# Designing a minibinder against the PC4 C-terminal domain-containing protein

The target is the transcriptional coactivator p15 (PC4) C-terminal domain-containing protein.

Target sequence: MAEIKYDIIQRIAVLSQRPRGWERQLNLISWNGGEPKYDIRDWSPDGTRMGKGISLSAEELGVLKGILEEMEEITVPEEPDLPEE

Starting binder sequence: SYMSLAQAKRKMRKLLKRAQKKFRKVQRRLRRKGGKSPKLRNMLIKLALATGIAILFLRLVEKDGMSEEEAQNRVDFVADFLDDVDAADDDD

Backbone model:
């Protein structure tokens, strides 16, 4: 999009691998110098092209965290899964 | 050209039901494997995220006047996310 400026304040995580080398990432992004938001978005393999996504305020992320905690059965490990090797 | 907020709410409720149903199905599959499937765990995490985003949307649209553009973007994101999860599952 022309005229949209953004700064990736913090790269937080890669949530999944997408076809053709795209990644769905969680990042903290400031859009047009605004308050940083937690952005979930697809990115091209070279990181130069943005795909579809949503941005959440810090308040919204806090609400989401509470919702996810109610679903404890799915996320039981507090440690990351070890690779199967 | 955006869907109305009422249409977005209806579609998101359908997506939420779809996500919750798939979540329970994958959860049962993971439990039968004793919790030892990284693929199924990753699917559960993705389904939990989609479910959480859908619930968050439904709370926000009831309390704060969300724009039709933002509502459509969130509905489209959840729909695409669930489609991708289903496609990955079907590859097995």
């Amino acid at each position: 999009m022309a005229e949209i400026k953004y700064d990736i304040i913090q790269r937080i995580a890669v949530l999944s691998q997408r076809p053709r080398g795209w990644e769905r990432q969680l990042n903290l992004i400031s859009w047009n110098g605004g308050e940083p938001k937690y952005d979930i978005r697809d990115w091209s393999p070279d990181g130069t092209r943005m795909g579809k996504g949503i941005s959440l305020s810090a308040e919204e992320l806090g609400v989401l965290k509470g919702i996810l905690e109610e679903m404890e059965e799915i996320t039981v490990p507090e440690e990351p899964d070890l690779p199967e090797e | 050209s955006y869907m109305s907020l009422a249409q977005a709410k209806r579609k998101m409720r359908k997506l939420l039901k779809r996500a919750q149903k798939k979540f329970r199905k994958v959860q049962r599959r993971l439990r039968r494997k004793g919790g030892k499937s990284p693929k199924l765990r990753n699917m559960l995490i993705k389904l939990a995220l989609a479910t959480g985003i859908a619930i968050l949307f439904l709370r926000l649209v009831e309390k704060d006047g969300m724009s039709e553009e933002e509502a459509q973007n969130r509905v489209d994101f959840v729909a695409d996310f669930l489609d991708d999860v289903d496609a990955a599952d079907d590859d097995d």

All structures and changes in binding described here are computed rather than measured.

## Along the target's helical face

Round 1. Is predicted binding preserved, improved, or reduced following D64L?

Prediction: Improved. On binder helix 2, D64 has no lasting contact, whereas leucine rests against target E60. The binder shifts, and its R74 gains contact with target I54. Removing a negative charge near a glutamate may help, as may the added packing. D64L enters the baseline.

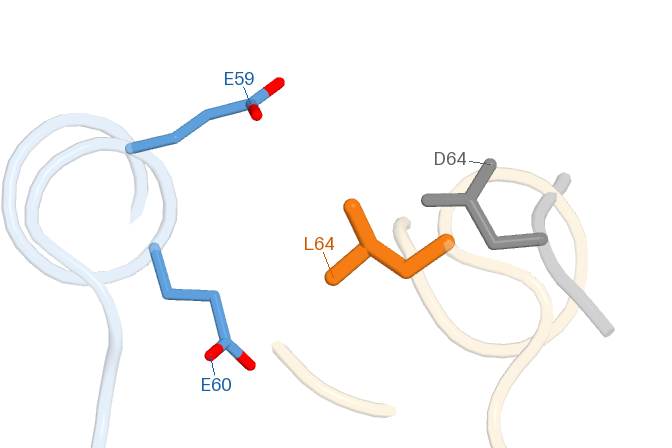
D64L beside target E59 and E60, with the old side chain gray, the new one orange and target residues blue. The close-ups each come from a single predicted structure, whose polar contacts are dashed; the text follows the consensus of the predictions, so the two can differ.

Round 2. Does F23Y leave predicted binding unchanged?

Prediction: Yes, essentially unchanged. On binder helix 1, F23 grazes target E73 and I74. With tyrosine, the binder repositions and the ring meets target M71, while binder D84 stops packing against target R18. Gain and loss may cancel, and the baseline stays.

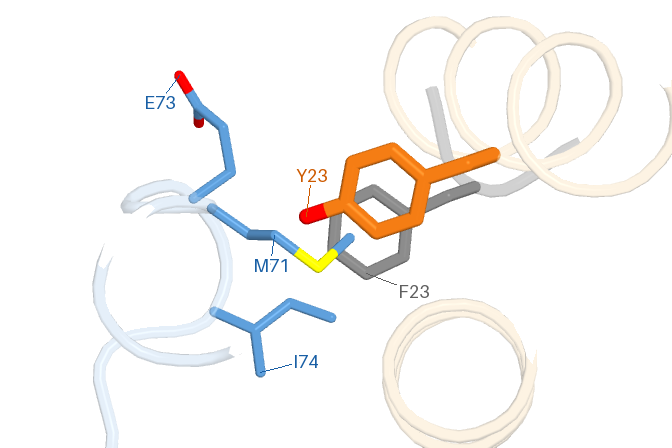
F23Y with target M71, E73 and I74.

Round 3. Good or bad for modelled binding: Q27S?

Prediction: Neither good nor bad. Q27, on binder helix 1, hydrogen-bonds to target E73, and the shorter serine finds no regular partner. That bond therefore seems to contribute little. The baseline keeps glutamine.

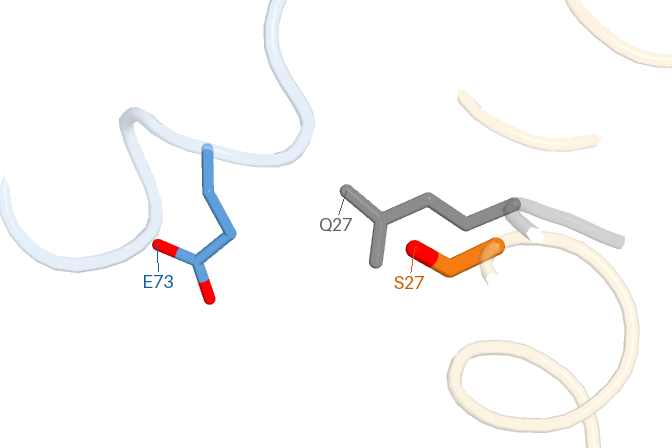
Q27S near target E73.

Round 4. Would you expect R59Y with L64S to loosen this binder's hold?

Prediction: No, the hold is about the same. On binder helix 2, position 59 trades target I67 for V63, and serine gives up leucine's contact with target E60. Binder R74 leaves target I54, but binder N73 gains a hydrogen bond to the backbone of target G53, perhaps compensating. Neither edit is kept.

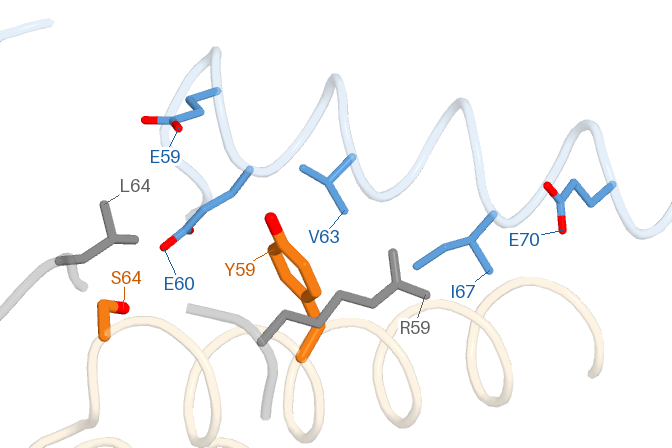
R59Y and L64S among target E59, E60, V63, I67 and E70.

## Across the target's helices and strands

Round 5. Tighter or looser predicted binding after F23D and D84L?

Prediction: Much looser. In the baseline, binder F23 skims target E73 and I74, while D84 on binder helix 3 forms a salt bridge with target R18. The variant cannot be placed reliably, so its contacts are unknown. An acid near target E73, the loss of the bridging charge, or both could be responsible. Both edits are dropped.

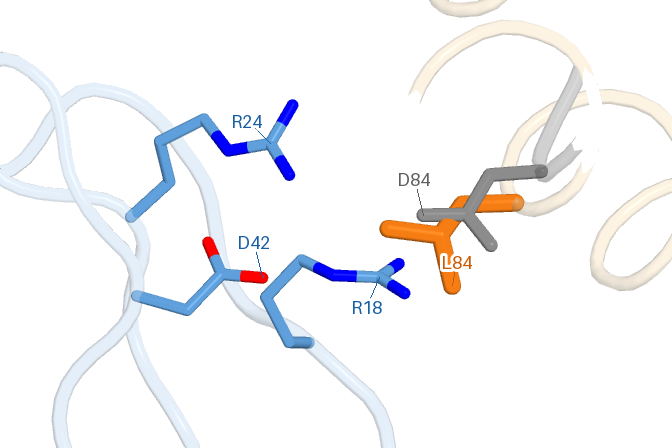
D84L with target R18, R24 and D42.

Round 6. Is computed binding preserved, improved, or reduced following Q27K and G52V?

Prediction: Greatly reduced. Beforehand, binder Q27 hydrogen-bonds to target E73, and G52 on binder helix 2 lies just within reach of target L64, I67, L68 and M71. Afterwards, no trustworthy arrangement emerges. Glycine lets helices approach closely, so a branched valine may crowd this spot, though this round cannot separate the edits. The baseline stands.

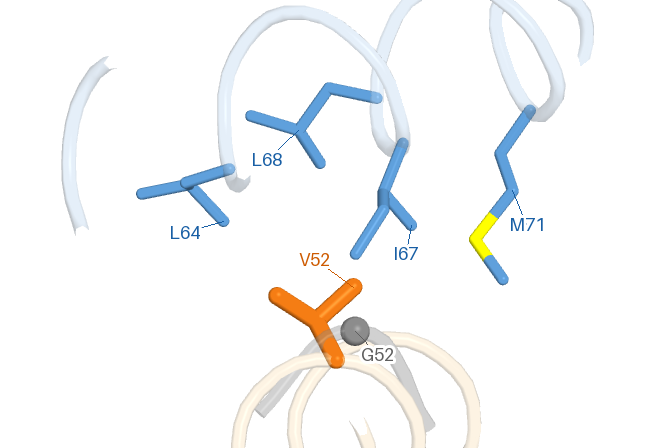
G52V facing target L64, I67, L68 and M71.

Round 7. Do F23Y and F81I leave predicted binding unchanged?

Prediction: No, binding goes up. Where binder F23 only brushes target E73 and I74, tyrosine settles against both and hydrogen-bonds to the I74 backbone. On binder helix 3, I81 meets target R24 more lightly than phenylalanine does, F77 gains target K52, and D84 loses its packing against target R18. Since F23Y alone makes little difference, the benefit probably comes from F81I or the combination. Both join the baseline.

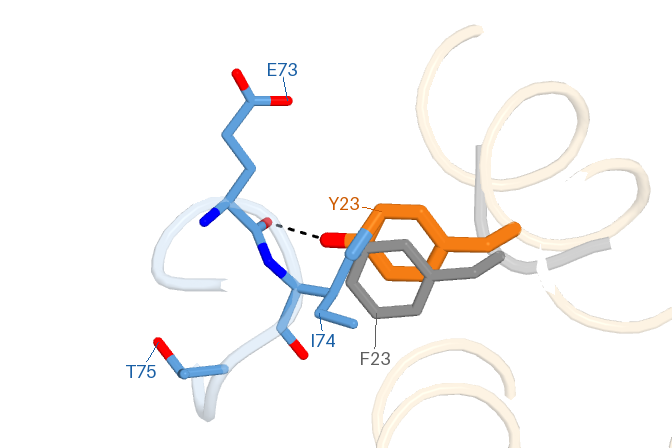
F23Y alongside target E73, I74 and T75.

Round 8. Good or bad for modelled binding: F77G with D80I?

Prediction: Very bad. In the baseline, binder F77 spreads over target strand residues R24, I40, K52, G53 and I54. Binder D80 forms salt bridges with target R18 and R24, although it also lies near the target's acidic D42. The variant has no dependable bound structure. Removing a broad ring and a charge together plausibly unseats helix 3, and neither edit is retained.

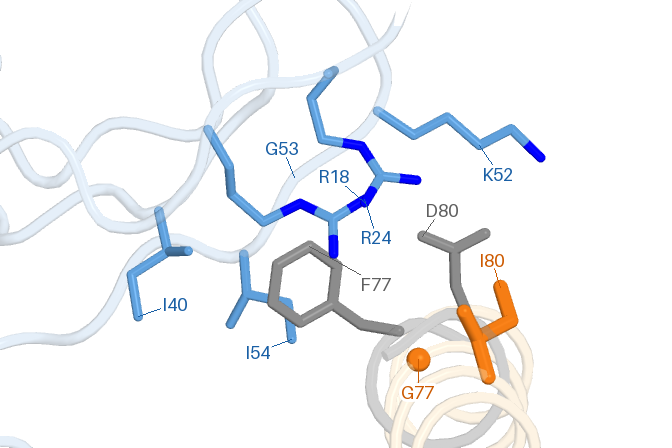
F77G and D80I with target R18, R24, I40, K52, G53 and I54.

## Around target I67 and M71

Round 9. Would you expect Q27K and T51I to loosen the hold on the target?

Prediction: No, the hold hardly changes. Binder position 27 exchanges packing and a backbone hydrogen bond at target E73 for contact with target T75. On binder helix 2, threonine and isoleucine at 51 both lean on target M71. The tolerance of lysine here points to G52V as the likelier problem in round 6. The baseline is unaltered.

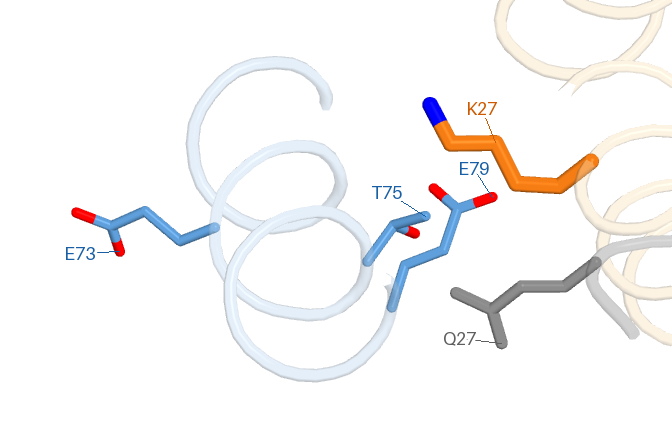
Q27K near target E73, T75 and E79.

Round 10. Tighter or looser computed binding after I55V and L64V?

Prediction: Looser. Both edits shorten side chains on binder helix 2. V55 still reaches target I67, as isoleucine does, but V64 loses leucine's contact with target E60. Serine at 64 also loses that contact in round 4 without a net penalty, so thinner packing at 55 may contribute. Both edits are discarded.

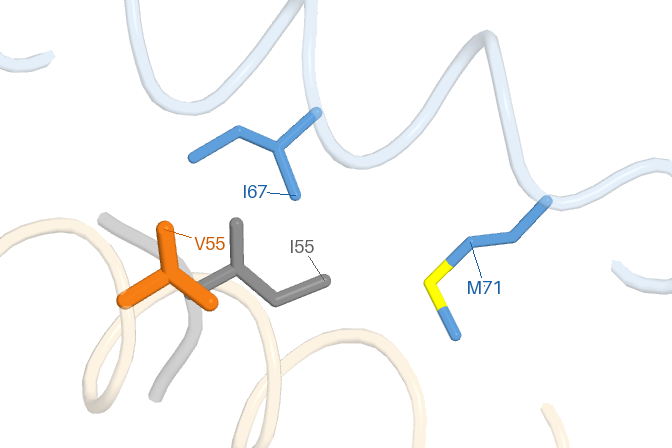
I55V beside target I67 and M71.

Round 11. Is predicted binding preserved, improved, or reduced following Y23I and G52Y?

Prediction: Sharply reduced. Binder I23 still touches target I74 but lacks tyrosine's hydrogen bond and its contact with target E73. Binder Y52 presses against target L68, M71 and I74, replacing glycine's faint contacts. The binder moves, separating its A48 from target I74 and its T51 from target M71. Its E70 also leaves the like-charged target E60, evidently too small a relief. As in round 6, bulk at 52 may pry the helices apart. The baseline stays.

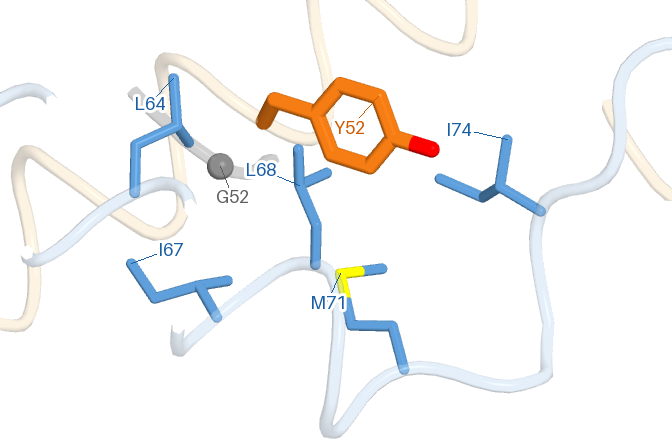
G52Y among target L64, I67, L68, M71 and I74.

## The strands around target R24

Round 12. Do K46D and F77Y leave modelled binding unchanged?

Prediction: No, binding goes up. On binder helix 2, K46 scarcely reaches target S16, whereas aspartate hydrogen-bonds to it and forms a salt bridge with target R24. Binder Y77 keeps the ring's contacts with target I40, K52, G53 and I54, and hydrogen-bonds to R24 instead of packing against it.

Nearby, binder N42 engages target Q17 and binder L49 meets target R24, while binder D80 leaves target R18, R24 and D42. Both new side chains offer oxygen atoms to an arginine, which may explain the gain, but their shares are unknown. Both enter the baseline.

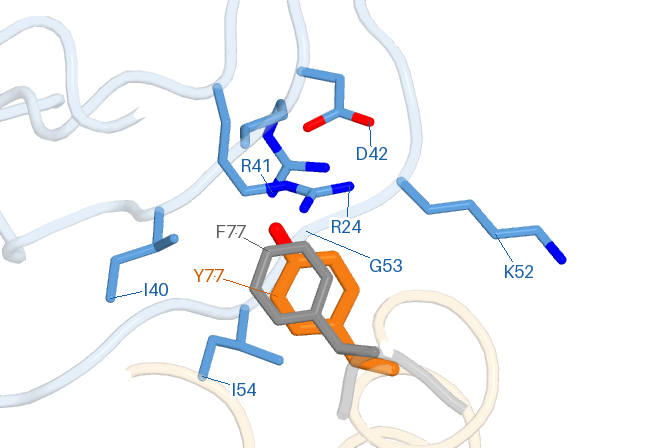
F77Y with target R24, I40, R41, D42, K52, G53 and I54.

Round 13. Good or bad for predicted binding: D80V with D84P?

Prediction: Neither good nor bad. Binder position 80 swaps a salt bridge with target K52 for packing against it. At binder position 84, proline replaces bridges to target R18 and R24 with a backbone hydrogen bond to R18. It also removes a negative charge near target D42, which may offset the losses. Neither edit is adopted.

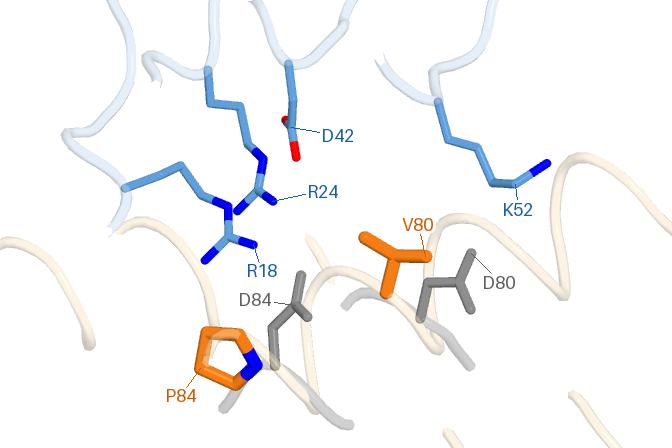
D80V and D84P near target R18, R24, D42 and K52.

## Binder helix 2 and its neighbours

Round 14. Would you expect R31H and R59K to loosen the binder's grip?

Prediction: No, the grip is much the same. Position 31 on binder helix 1 has no persistent partner with either residue. At binder position 59, arginine's packing against target I67 gives way to a glancing contact with target V63, suggesting that this packing is dispensable. The baseline keeps both arginines.

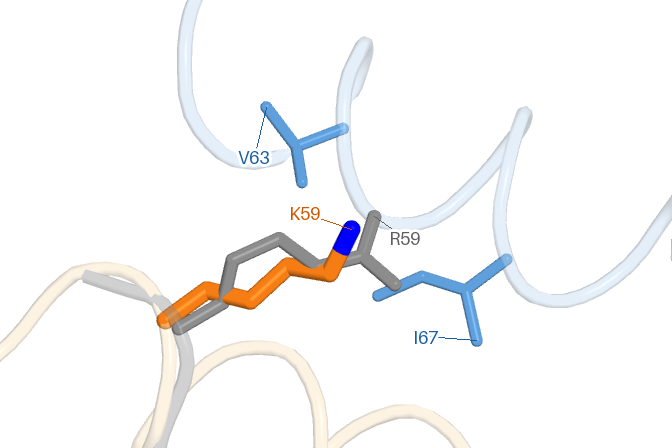
R59K beside target V63 and I67.

Round 15. Tighter or looser computed binding after L47I?

Prediction: Neither, really. At this position on binder helix 2, neither side chain stays in contact with the target, and their similar size and hydrophobicity probably disturb little. Leucine remains.

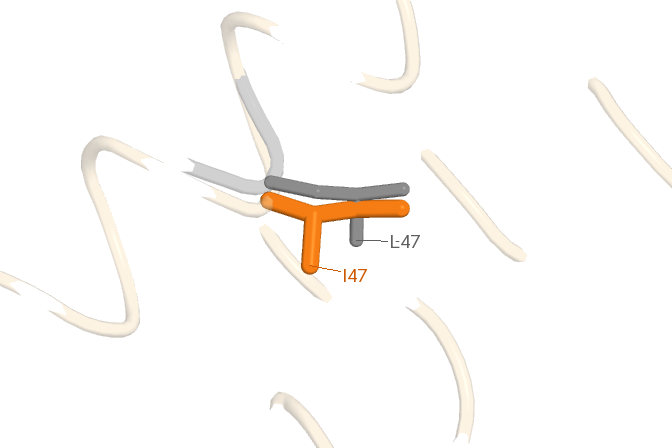
L47I, with no target residue close enough to draw.

Round 16. Is predicted binding preserved, improved, or reduced following N42Q and R74Q?

Prediction: Reduced. On binder helix 2, Q42 keeps asparagine's packing and backbone hydrogen bond at target Q17 and adds contact with target S16. On binder helix 3, Q74 still meets target I54 but loses arginine's hydrogen bond to the target S55 backbone and its salt bridge with target E60. Binder L56 and L64 also leave target E60, and binder L60 leaves target V63. These losses make R74Q the likelier cause, though it is not tested alone. Both edits are dropped.

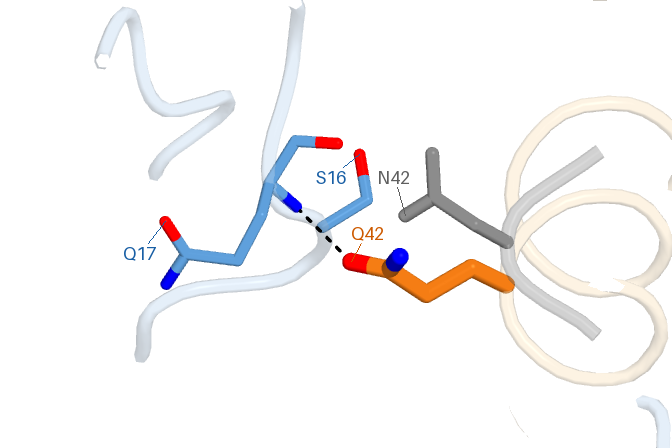
N42Q with target S16 and Q17.

Round 17. Do Y23F and R59E leave modelled binding unchanged?

Prediction: Yes, roughly unchanged. Either ring at binder position 23 rests on target M71, while binder E59 only grazes target V63 and I67 in place of arginine's firmer contact with I67. Hydrogen bonds from binder N73 to target G53 and binder Y77 to target R24 disappear. The contacts do not explain why this costs so little. The baseline stands.

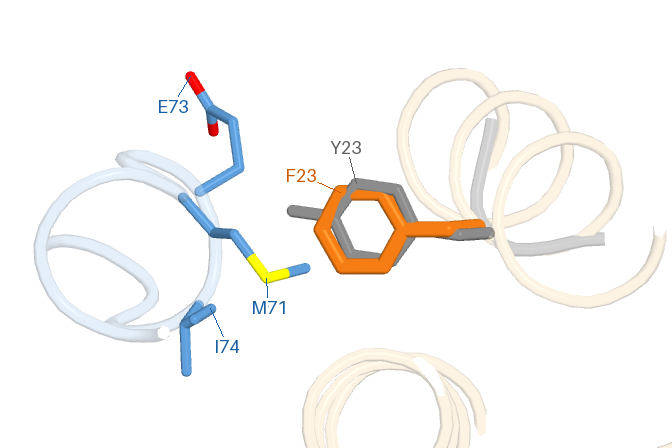
Y23F near target M71, E73 and I74.

Round 18. Good or bad for predicted binding: Q27K alone?

Prediction: Neither good nor bad. Binder Q27 now just brushes target I74, and lysine makes no consistent contact. As in rounds 3 and 9, this position seems to bear little load. The edit is not kept.

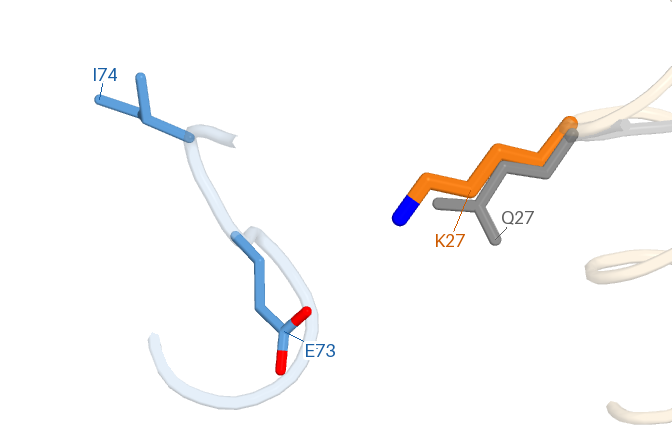
Q27K with target E73 and I74.

## The whole interface

The best design carries F23Y, K46D, D64L, F77Y and F81I. It is predicted to bind far better than the starting design, and its interface is modelled with confidence.

Final binder sequence: SYMSLAQAKRKMRKLLKRAQKKYRKVQRRLRRKGGKSPKLRNMLIDLALATGIAILFLRLVEKLGMSEEEAQNRVDYVADILDDVDAADDDD

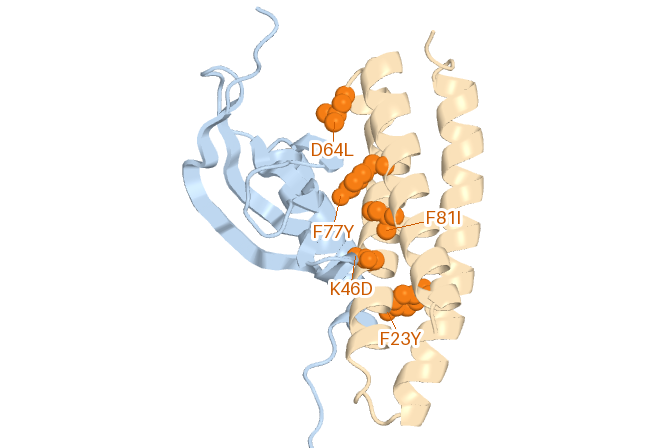
The final complex, with the target pale blue, the binder pale orange and side chains that differ from the start as orange spheres.

Against the target's helices, the predictions favor close, largely hydrophobic packing: binder T51 and an aromatic ring at 23 on target M71, binder I55 on target I67, and binder L56 and L60 on target V63. They favor keeping glycine at binder position 52, since both variants that enlarge it fare much worse, although each carries a second edit. Near target E60, they favor arginine at binder position 74 and leucine over aspartate at 64.

Against the strands, the favored design lays an aromatic ring at binder position 77 across target I40, K52, G53 and I54, has isoleucine at 81, and offers target R24 an acid from position 46. The evidence for these choices comes from paired edits.

Binder positions 27, 31, 47 and 59 appear tolerant of the replacements tried. The predictions argue against bulk at 52, an acid at 64, shortening 55 and 64 together, and the paired edits that remove the ring at 23 or 77 or the positive charge at 74.